Q: The target is antitoxin YwqK from Chlamydiota: MKDIKVYKLDKNELIIFDPELHLDLKSDLKIEEKHEYYDDKKIQATMCYHENLLHGPATFYSAVGNVLSITWFFMGKRNGRVYRYYNSSKRYSKEIYINDLLEGEQKYFFEDGTKKTVMNYKDGVLDGEVLLFFENSSIKRHLIFKNGEKLQDKIFDESGKVLDESKFAL

The starting minibinder is: MTIEEQKEEIRRLNQQVAEATDDEKEGLMIELQMAYARLAKSLGVSPKAVVNSFNKEQAFKPAYIQPSRAWANQFR

Predicted starting complex, target first:
Amino acid sequence: MKDIKVYKLDKNELIIFDPELHLDLKSDLKIEEKHEYYDDKKIQATMCYHENLLHGPATFYSAVGNVLSITWFFMGKRNGRVYRYYNSSKRYSKEIYINDLLEGEQKYFFEDGTKKTVMNYKDGVLDGEVLLFFENSSIKRHLIFKNGEKLQDKIFDESGKVLDESKFAL
Amino acid sequence: MTIEEQKEEIRRLNQQVAEATDDEKEGLMIELQMAYARLAKSLGVSPKAVVNSFNKEQAFKPAYIQPSRAWANQFR
């Protein structure tokens, strides 16, 4: 059996214990690894396939070799975590897809590692809180969604003073 | 807006999100989600069905799954 090692998304932990990443990403399926290149022949992408469908991680690189993103696929669809990075290699976002749809809590970060945005999804649409933060970690904007519809939109200044507030009837 | 105009709004927003820099992206993502909800109401279907339809229409082939061009270009 030809074994292609499944790319780990988190160096500290075996991601397979995470329910979102445990969706058959680690299996005995034969995996073919393919590469795409920049014009200067540096690797631009490494992608894992099973029978011509993306399956496992797909990794994209900057022109200088830094990881820009890692996307997990199950049989051609995004399924599991997506990590995106700044050119400095600091984490830009941590996203979760189930069957090509955003699901649960999506987190976005400033380059200094503090939270920038949190968005909650269910079945590919905003559902729950959306929080935007200033770089000082105070809340910049607080929205509430239900099934894709905005129910509340509250805007703050850096000191925590409410600048604007809207509530919406269903 | 007609149904076709709402669909075209969503196509534009999807492209804008794909091309957005860090400073603009979350606002565009919020606008896109509200546009999906509006179209779903106009069609009498769930927002999930609308998102799925546009995912199929906007799906990237495996060889082209990358960050947005604008996002990728800022790292050249």
């Amino acid at each position: 059996m030809k074994d292609i090692k499944v790319y780990k998304l988190d160096k500290n932990e075996l991601i397979i214990f995470d329910p979102e990443l445990h969706l058959d990403l680690k299996s005995d399926l034969k995996i073919e690894e393919k590469h795409e290149y920049y014009d200067d022949k540096k690797i631009q992408a490494t992608m894992c396939y099973h029978e011509n469908l993306l399956h496992g991680p797909a990794t994209f690189y900057s022109a200088v070799g830094n990881v820009l993103s890692i996307t997990w696929f199950f049989m051609g669809k995004r399924n599991g975590r997506v990590y995106r990075y700044y050119n400095s290699s600091k984490r830009y976002s941590k996203e979760i897809y189930i069957n090509d749809l955003l699901e649960g809590e999506q987190k976005y970060f400033f380059e200094d590692g503090t939270k920038k945005t949190v968005m909650n999804y269910k079945d590919g649409v905003l559902d729950g809180e959306v929080l935007l933060f200033f770089e000082n970690s105070s809340i910049k904007r607080h929205l509430i969604f239900k099934n894709g519809e905005k129910l509340q939109d509250k805007i703050f200044d850096e000191s925590g003073k409410v600048l604007d507030e809207s509530k919406f009837a269903l | 807006m007609t149904i076709e105009e709402q669909k075209e709004e969503i196509r534009r927003l999807n492209q804008q999100v794909a091309e957005a820099t860090d400073d603009e992206k979350e606002g565009l993502m919020i606008e896109l989600q509200m546009a999906y909800a509006r179209l779903a109401k106009s069609l009498g279907v769930s927002p999930k069905a609308v998102v799925n339809s546009f995912n199929k229409e906007q799906a990237f082939k495996p060889a082209y799954i990358q960050p947005s061009r604008a996002w990728a270009n800022q790292f050249r």

A: The structures and binding effects here are all computed, and experiments might show otherwise.

Q: What does mutating the binder's isoleucine 65 to valine do?

A: The variant ranks about the same, so the parent stays. In helix 4, valine keeps the target's Phe60 and Phe73 but no longer reaches Leu54, suggesting that contact is dispensable.

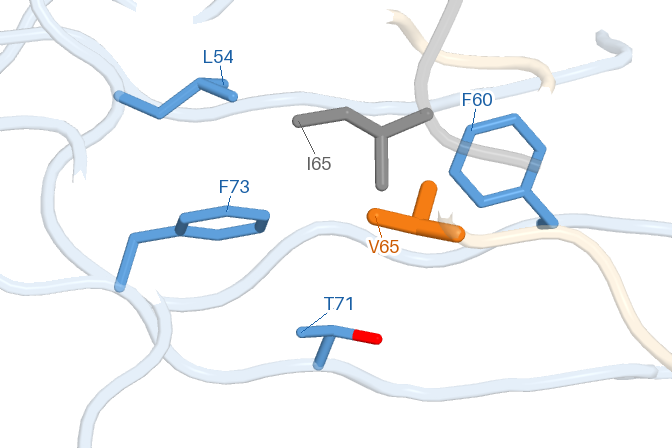
Isoleucine 65 to valine, with the old side chain gray, the new one orange, and target residues including Leu54, Phe60 and Phe73 blue. Dashes in these pictures mark polar contacts in a single prediction; the discussion ignores those that don't recur across predictions.

Q: And methionine 29 to phenylalanine, in helix 2?

A: Predicted affinity falls sharply. Methionine lies against the target's Tyr108 and Met119; the ring keeps Met119 but trades Tyr108 for Leu102 and Tyr121. Salt bridges from binder Lys41 and Lys48 also disappear. A flexible chain probably fits this hydrophobic patch better than a rigid ring.

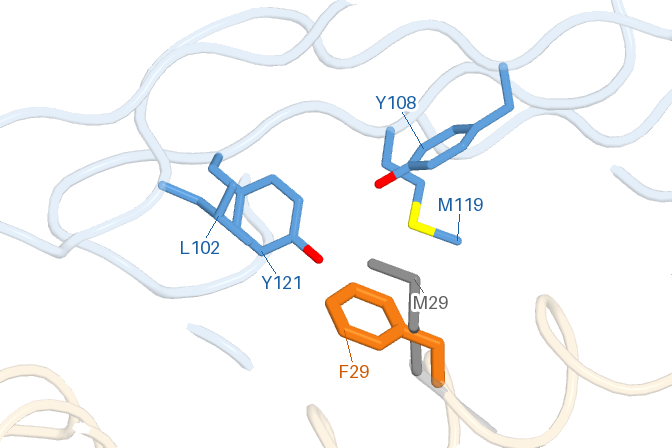
Methionine 29 to phenylalanine, with target Leu102, Tyr108, Met119 and Tyr121.

Q: What about glutamine 33 to isoleucine with phenylalanine 75 to tyrosine?

A: That ranks far worse. In helix 2, isoleucine adds contact with target Tyr121 but cannot replace glutamine's hydrogen bond to the Leu126 backbone. In helix 4, tyrosine keeps target Leu68 and Asn87 but loses Tyr86. Either mutation could be responsible.

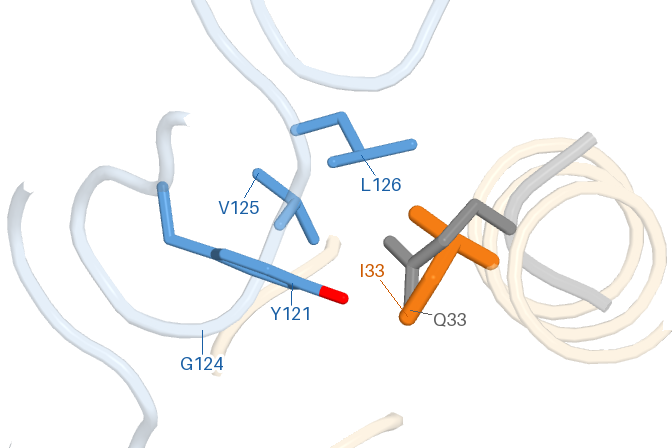
Glutamine 33 to isoleucine, with target Tyr121, Val125 and Leu126.

Q: Lysine 41 to arginine, together with asparagine 55 to histidine?

A: The ranking hardly moves, and neither is kept. Arginine preserves helix 2's salt bridge to target Glu149. Histidine preserves helix 3's hydrogen bond to the target's Asp100 backbone and also touches Leu101, so both largely repeat the old chemistry.

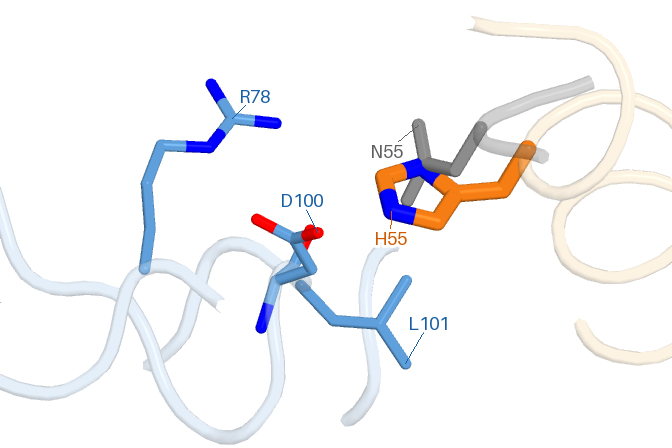
Asparagine 55 to histidine, with target Arg78, Asp100 and Leu101.

Q: How does glutamine 33 to leucine fare?

A: It ranks far lower. The complex cannot be modelled reliably, so the new contacts are unknown. Leucine's side chain cannot hydrogen-bond to the target's Leu126 backbone as glutamine's does, which may be the cost.

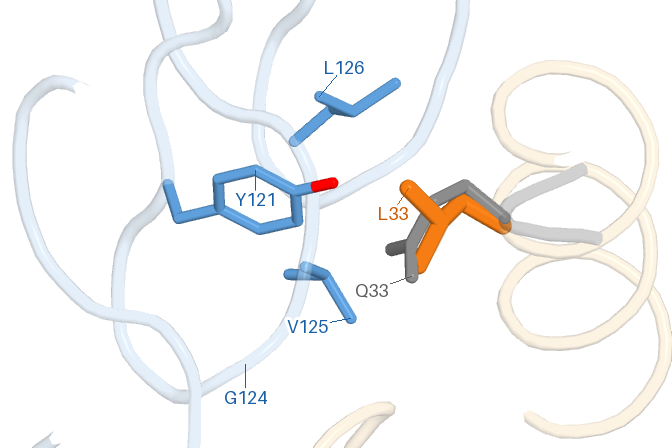
Glutamine 33 to leucine, with target Tyr121, Val125 and Leu126.

Q: And isoleucine 30 to arginine?

A: This is predicted to weaken binding greatly, and the binder's placement becomes uncertain. Isoleucine extends from helix 2 toward the target's Met119, Val130 and Leu143, a nonpolar patch that probably accommodates a long, charged side chain poorly.

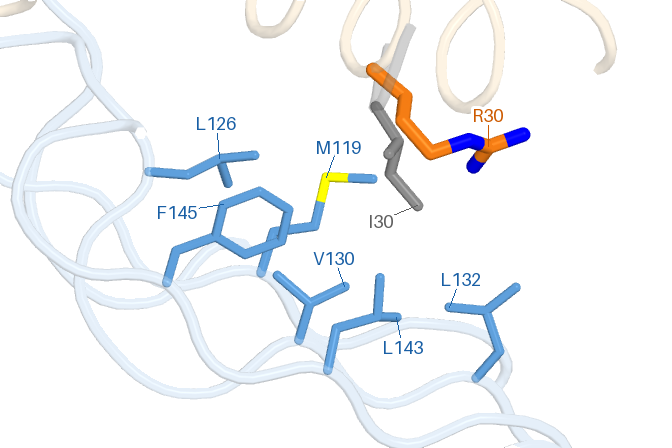
Isoleucine 30 to arginine, with target Met119, Val130 and Leu143.

Q: What happens with glutamine 33 to tryptophan?

A: The modelled interaction gets weaker, so the starting design remains the parent. The ring contacts target Leu102, Tyr121 and Leu126, but the backbone hydrogen bond is gone. Together with the isoleucine and leucine variants, this suggests that hydrophobic contact cannot replace that bond.

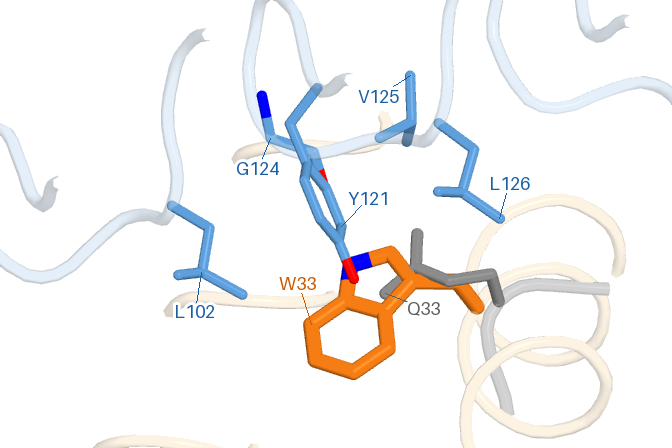
Glutamine 33 to tryptophan, with target Leu102, Tyr121 and Leu126.

Q: Asparagine 55 to glutamate?

A: Predicted affinity is essentially unchanged, and asparagine stays. The hydrogen bond to the target's Asp100 backbone gives way to a salt bridge with its Arg78, apparently an even trade.

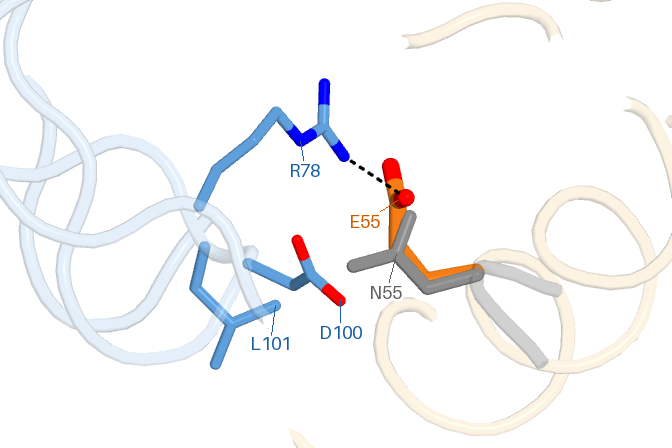
Asparagine 55 to glutamate, with target Arg78, Asp100 and Leu101.

Q: What about aspartate 22 to proline?

A: It ranks better and becomes the parent. Proline gives up a hydrogen bond to target Tyr92 but still rests against that ring, adds Tyr86, and keeps its backbone hydrogen bond to Lys116. Binder Lys25 and Glu26 now engage Tyr92 too, the latter with a hydrogen bond. Proline's nonpolar ring may suit these tyrosines while steadying the early part of helix 2.

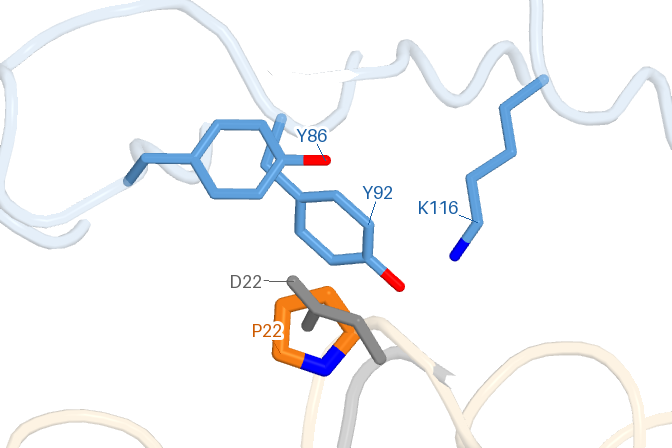
Aspartate 22 to proline, with target Tyr86, Tyr92 and Lys116.

Q: And proline 62 to glycine, in the loop before helix 4?

A: The variant ranks higher, and glycine is carried forward. Neither residue makes lasting contact with the target, so the effect looks indirect. Binder Tyr64 gains the target's Phe73 and Asp100, while binder Gln66 and Pro67 leave target Phe60. A more flexible loop may let helix 4 settle differently.

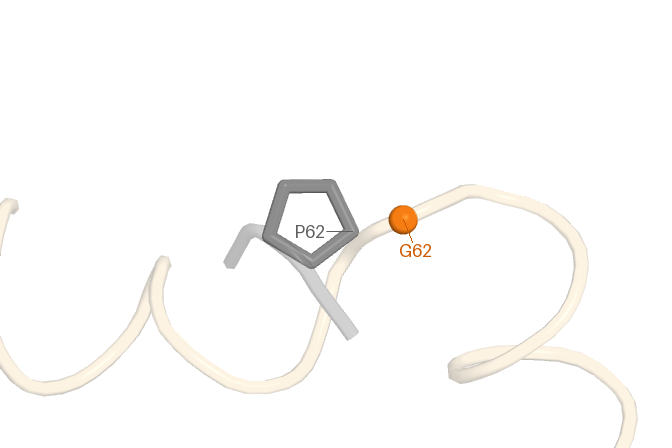
Proline 62 to glycine, with the old binder overlaid on the new pose and no target residue near enough to draw.

Q: How about arginine 69 to tyrosine plus phenylalanine 75 to isoleucine?

A: It ranks level with the parent, and neither mutation is retained. Position 69, in helix 4, loses its salt bridge to target Glu36 and its contact with Phe60. Isoleucine loses target Leu68 and only grazes Asn87. The contacts do not explain why this costs so little.

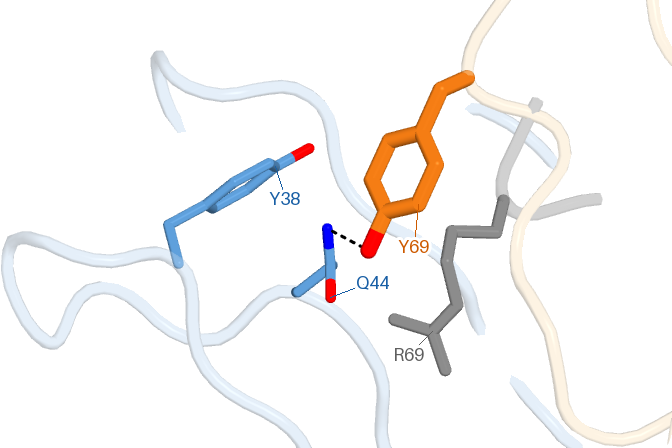
Arginine 69 to tyrosine, with target Tyr38 and Gln44 and the old binder overlaid on the new pose.

Q: Lysine 25 to arginine with glutamine 33 to serine?

A: Predicted affinity rises, and both helix 2 mutations join the parent. Arginine keeps the salt bridge to target Glu95 and the contact with Tyr92, and now lies against Arg84 despite their like charges. Serine keeps the hydrogen bond to the target's Leu126 backbone. Its small size may let the helix sit closer, since binder Ile30, Met34 and Tyr36 gain target Leu126, Phe145 and Val125, respectively. Neither mutation can be credited alone.

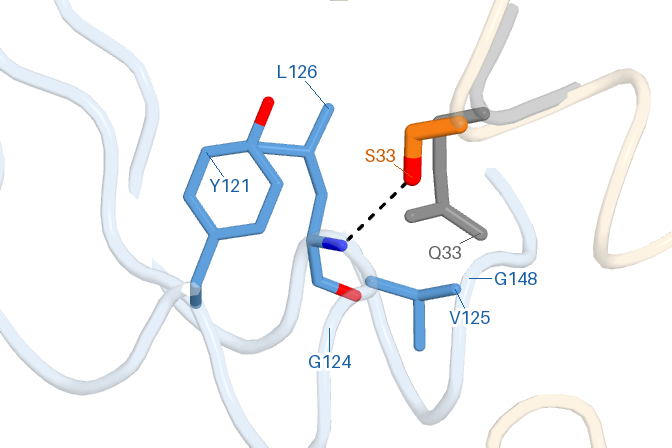
Glutamine 33 to serine, with target Val125, Leu126 and Gly148.

Q: What do serine 42 to threonine and serine 46 to threonine do together?

A: They leave the ranking about where it is, so both serines stay. Neither position, in helix 2 and the following loop, consistently touches the target before or after.

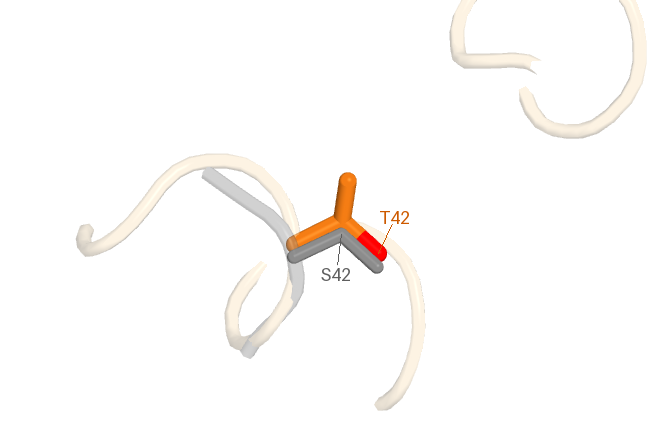
Serine 42 to threonine, with no target residue near enough to draw.

Q: And proline 67 to serine?

A: The modelled interaction gets stronger, making this the parent. Both residues merely brush target Arg84. Elsewhere, binder Tyr64 gains a hydrogen bond to target Arg78 and binder Phe75 regains target Tyr86, although binder Ser68 loses its bond to target Thr71. Removing proline's backbone constraint may let helix 4 adjust.

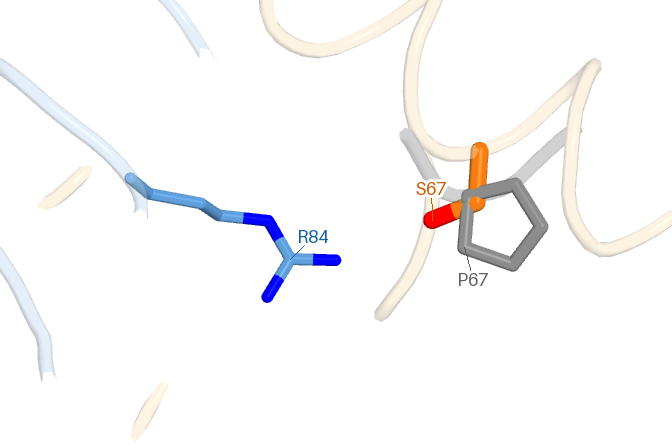
Proline 67 to serine, with target Arg84.

Q: What about tryptophan 71 to leucine?

A: It ranks worse, so tryptophan stays. From helix 4, its indole contacts the target's Leu68, Arg84, Tyr85 and Tyr92 and hydrogen-bonds to the backbone at Leu68 and Tyr85. Leucine holds no stable contact, probably because it lacks both the reach and the ring NH.

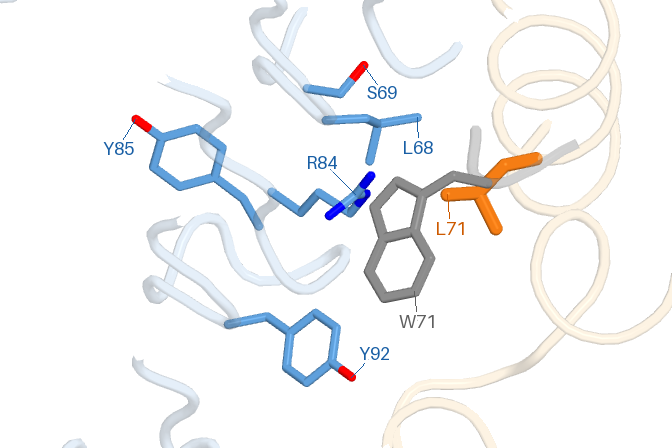
Tryptophan 71 to leucine, with target Leu68, Arg84, Tyr85 and Tyr92.

Q: Which design ranks best overall?

A: The one combining aspartate 22 to proline, lysine 25 to arginine, glutamine 33 to serine, proline 62 to glycine and proline 67 to serine. It ranks far better than the start, and its interface is predicted with confidence: MTIEEQKEEIRRLNQQVAEATPDEREGLMIELSMAYARLAKSLGVSPKAVVNSFNKEQAFKGAYIQSSRAWANQFR

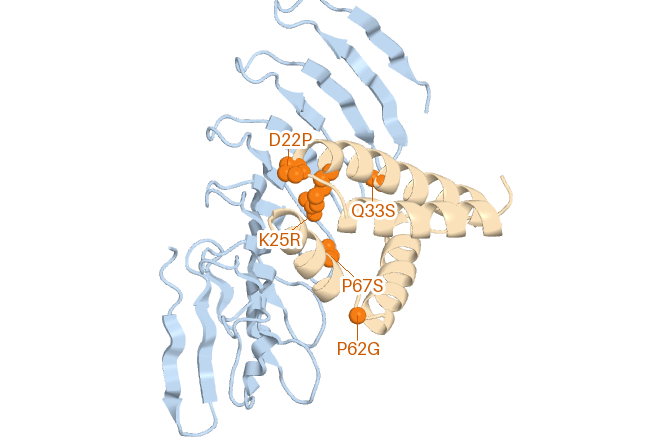
The final complex, with the target pale blue, the binder pale orange and the mutated side chains as orange spheres.

Q: What does this target want from a binder?

A: On helix 2, the predictions favor proline at 22 against the target's tyrosines, flexible methionine at 29 and nonpolar isoleucine at 30. At 33 they favor a polar side chain that bonds to the target's Leu126 backbone, with serine ranking best when paired with arginine at 25. Binder Arg25, Glu26, Lys41 and Lys48 complement the charges of target Glu95, Lys116, Glu149 and Asp123.

Around helix 4, they favor tryptophan at 71, with glycine at 62 and serine at 67 in place of prolines, while position 65 accepts isoleucine or valine. Position 55 in helix 3 tolerates several polar residues. The choices to avoid, on these predictions, are phenylalanine at 29, arginine at 30, hydrophobic side chains at 33 and leucine at 71.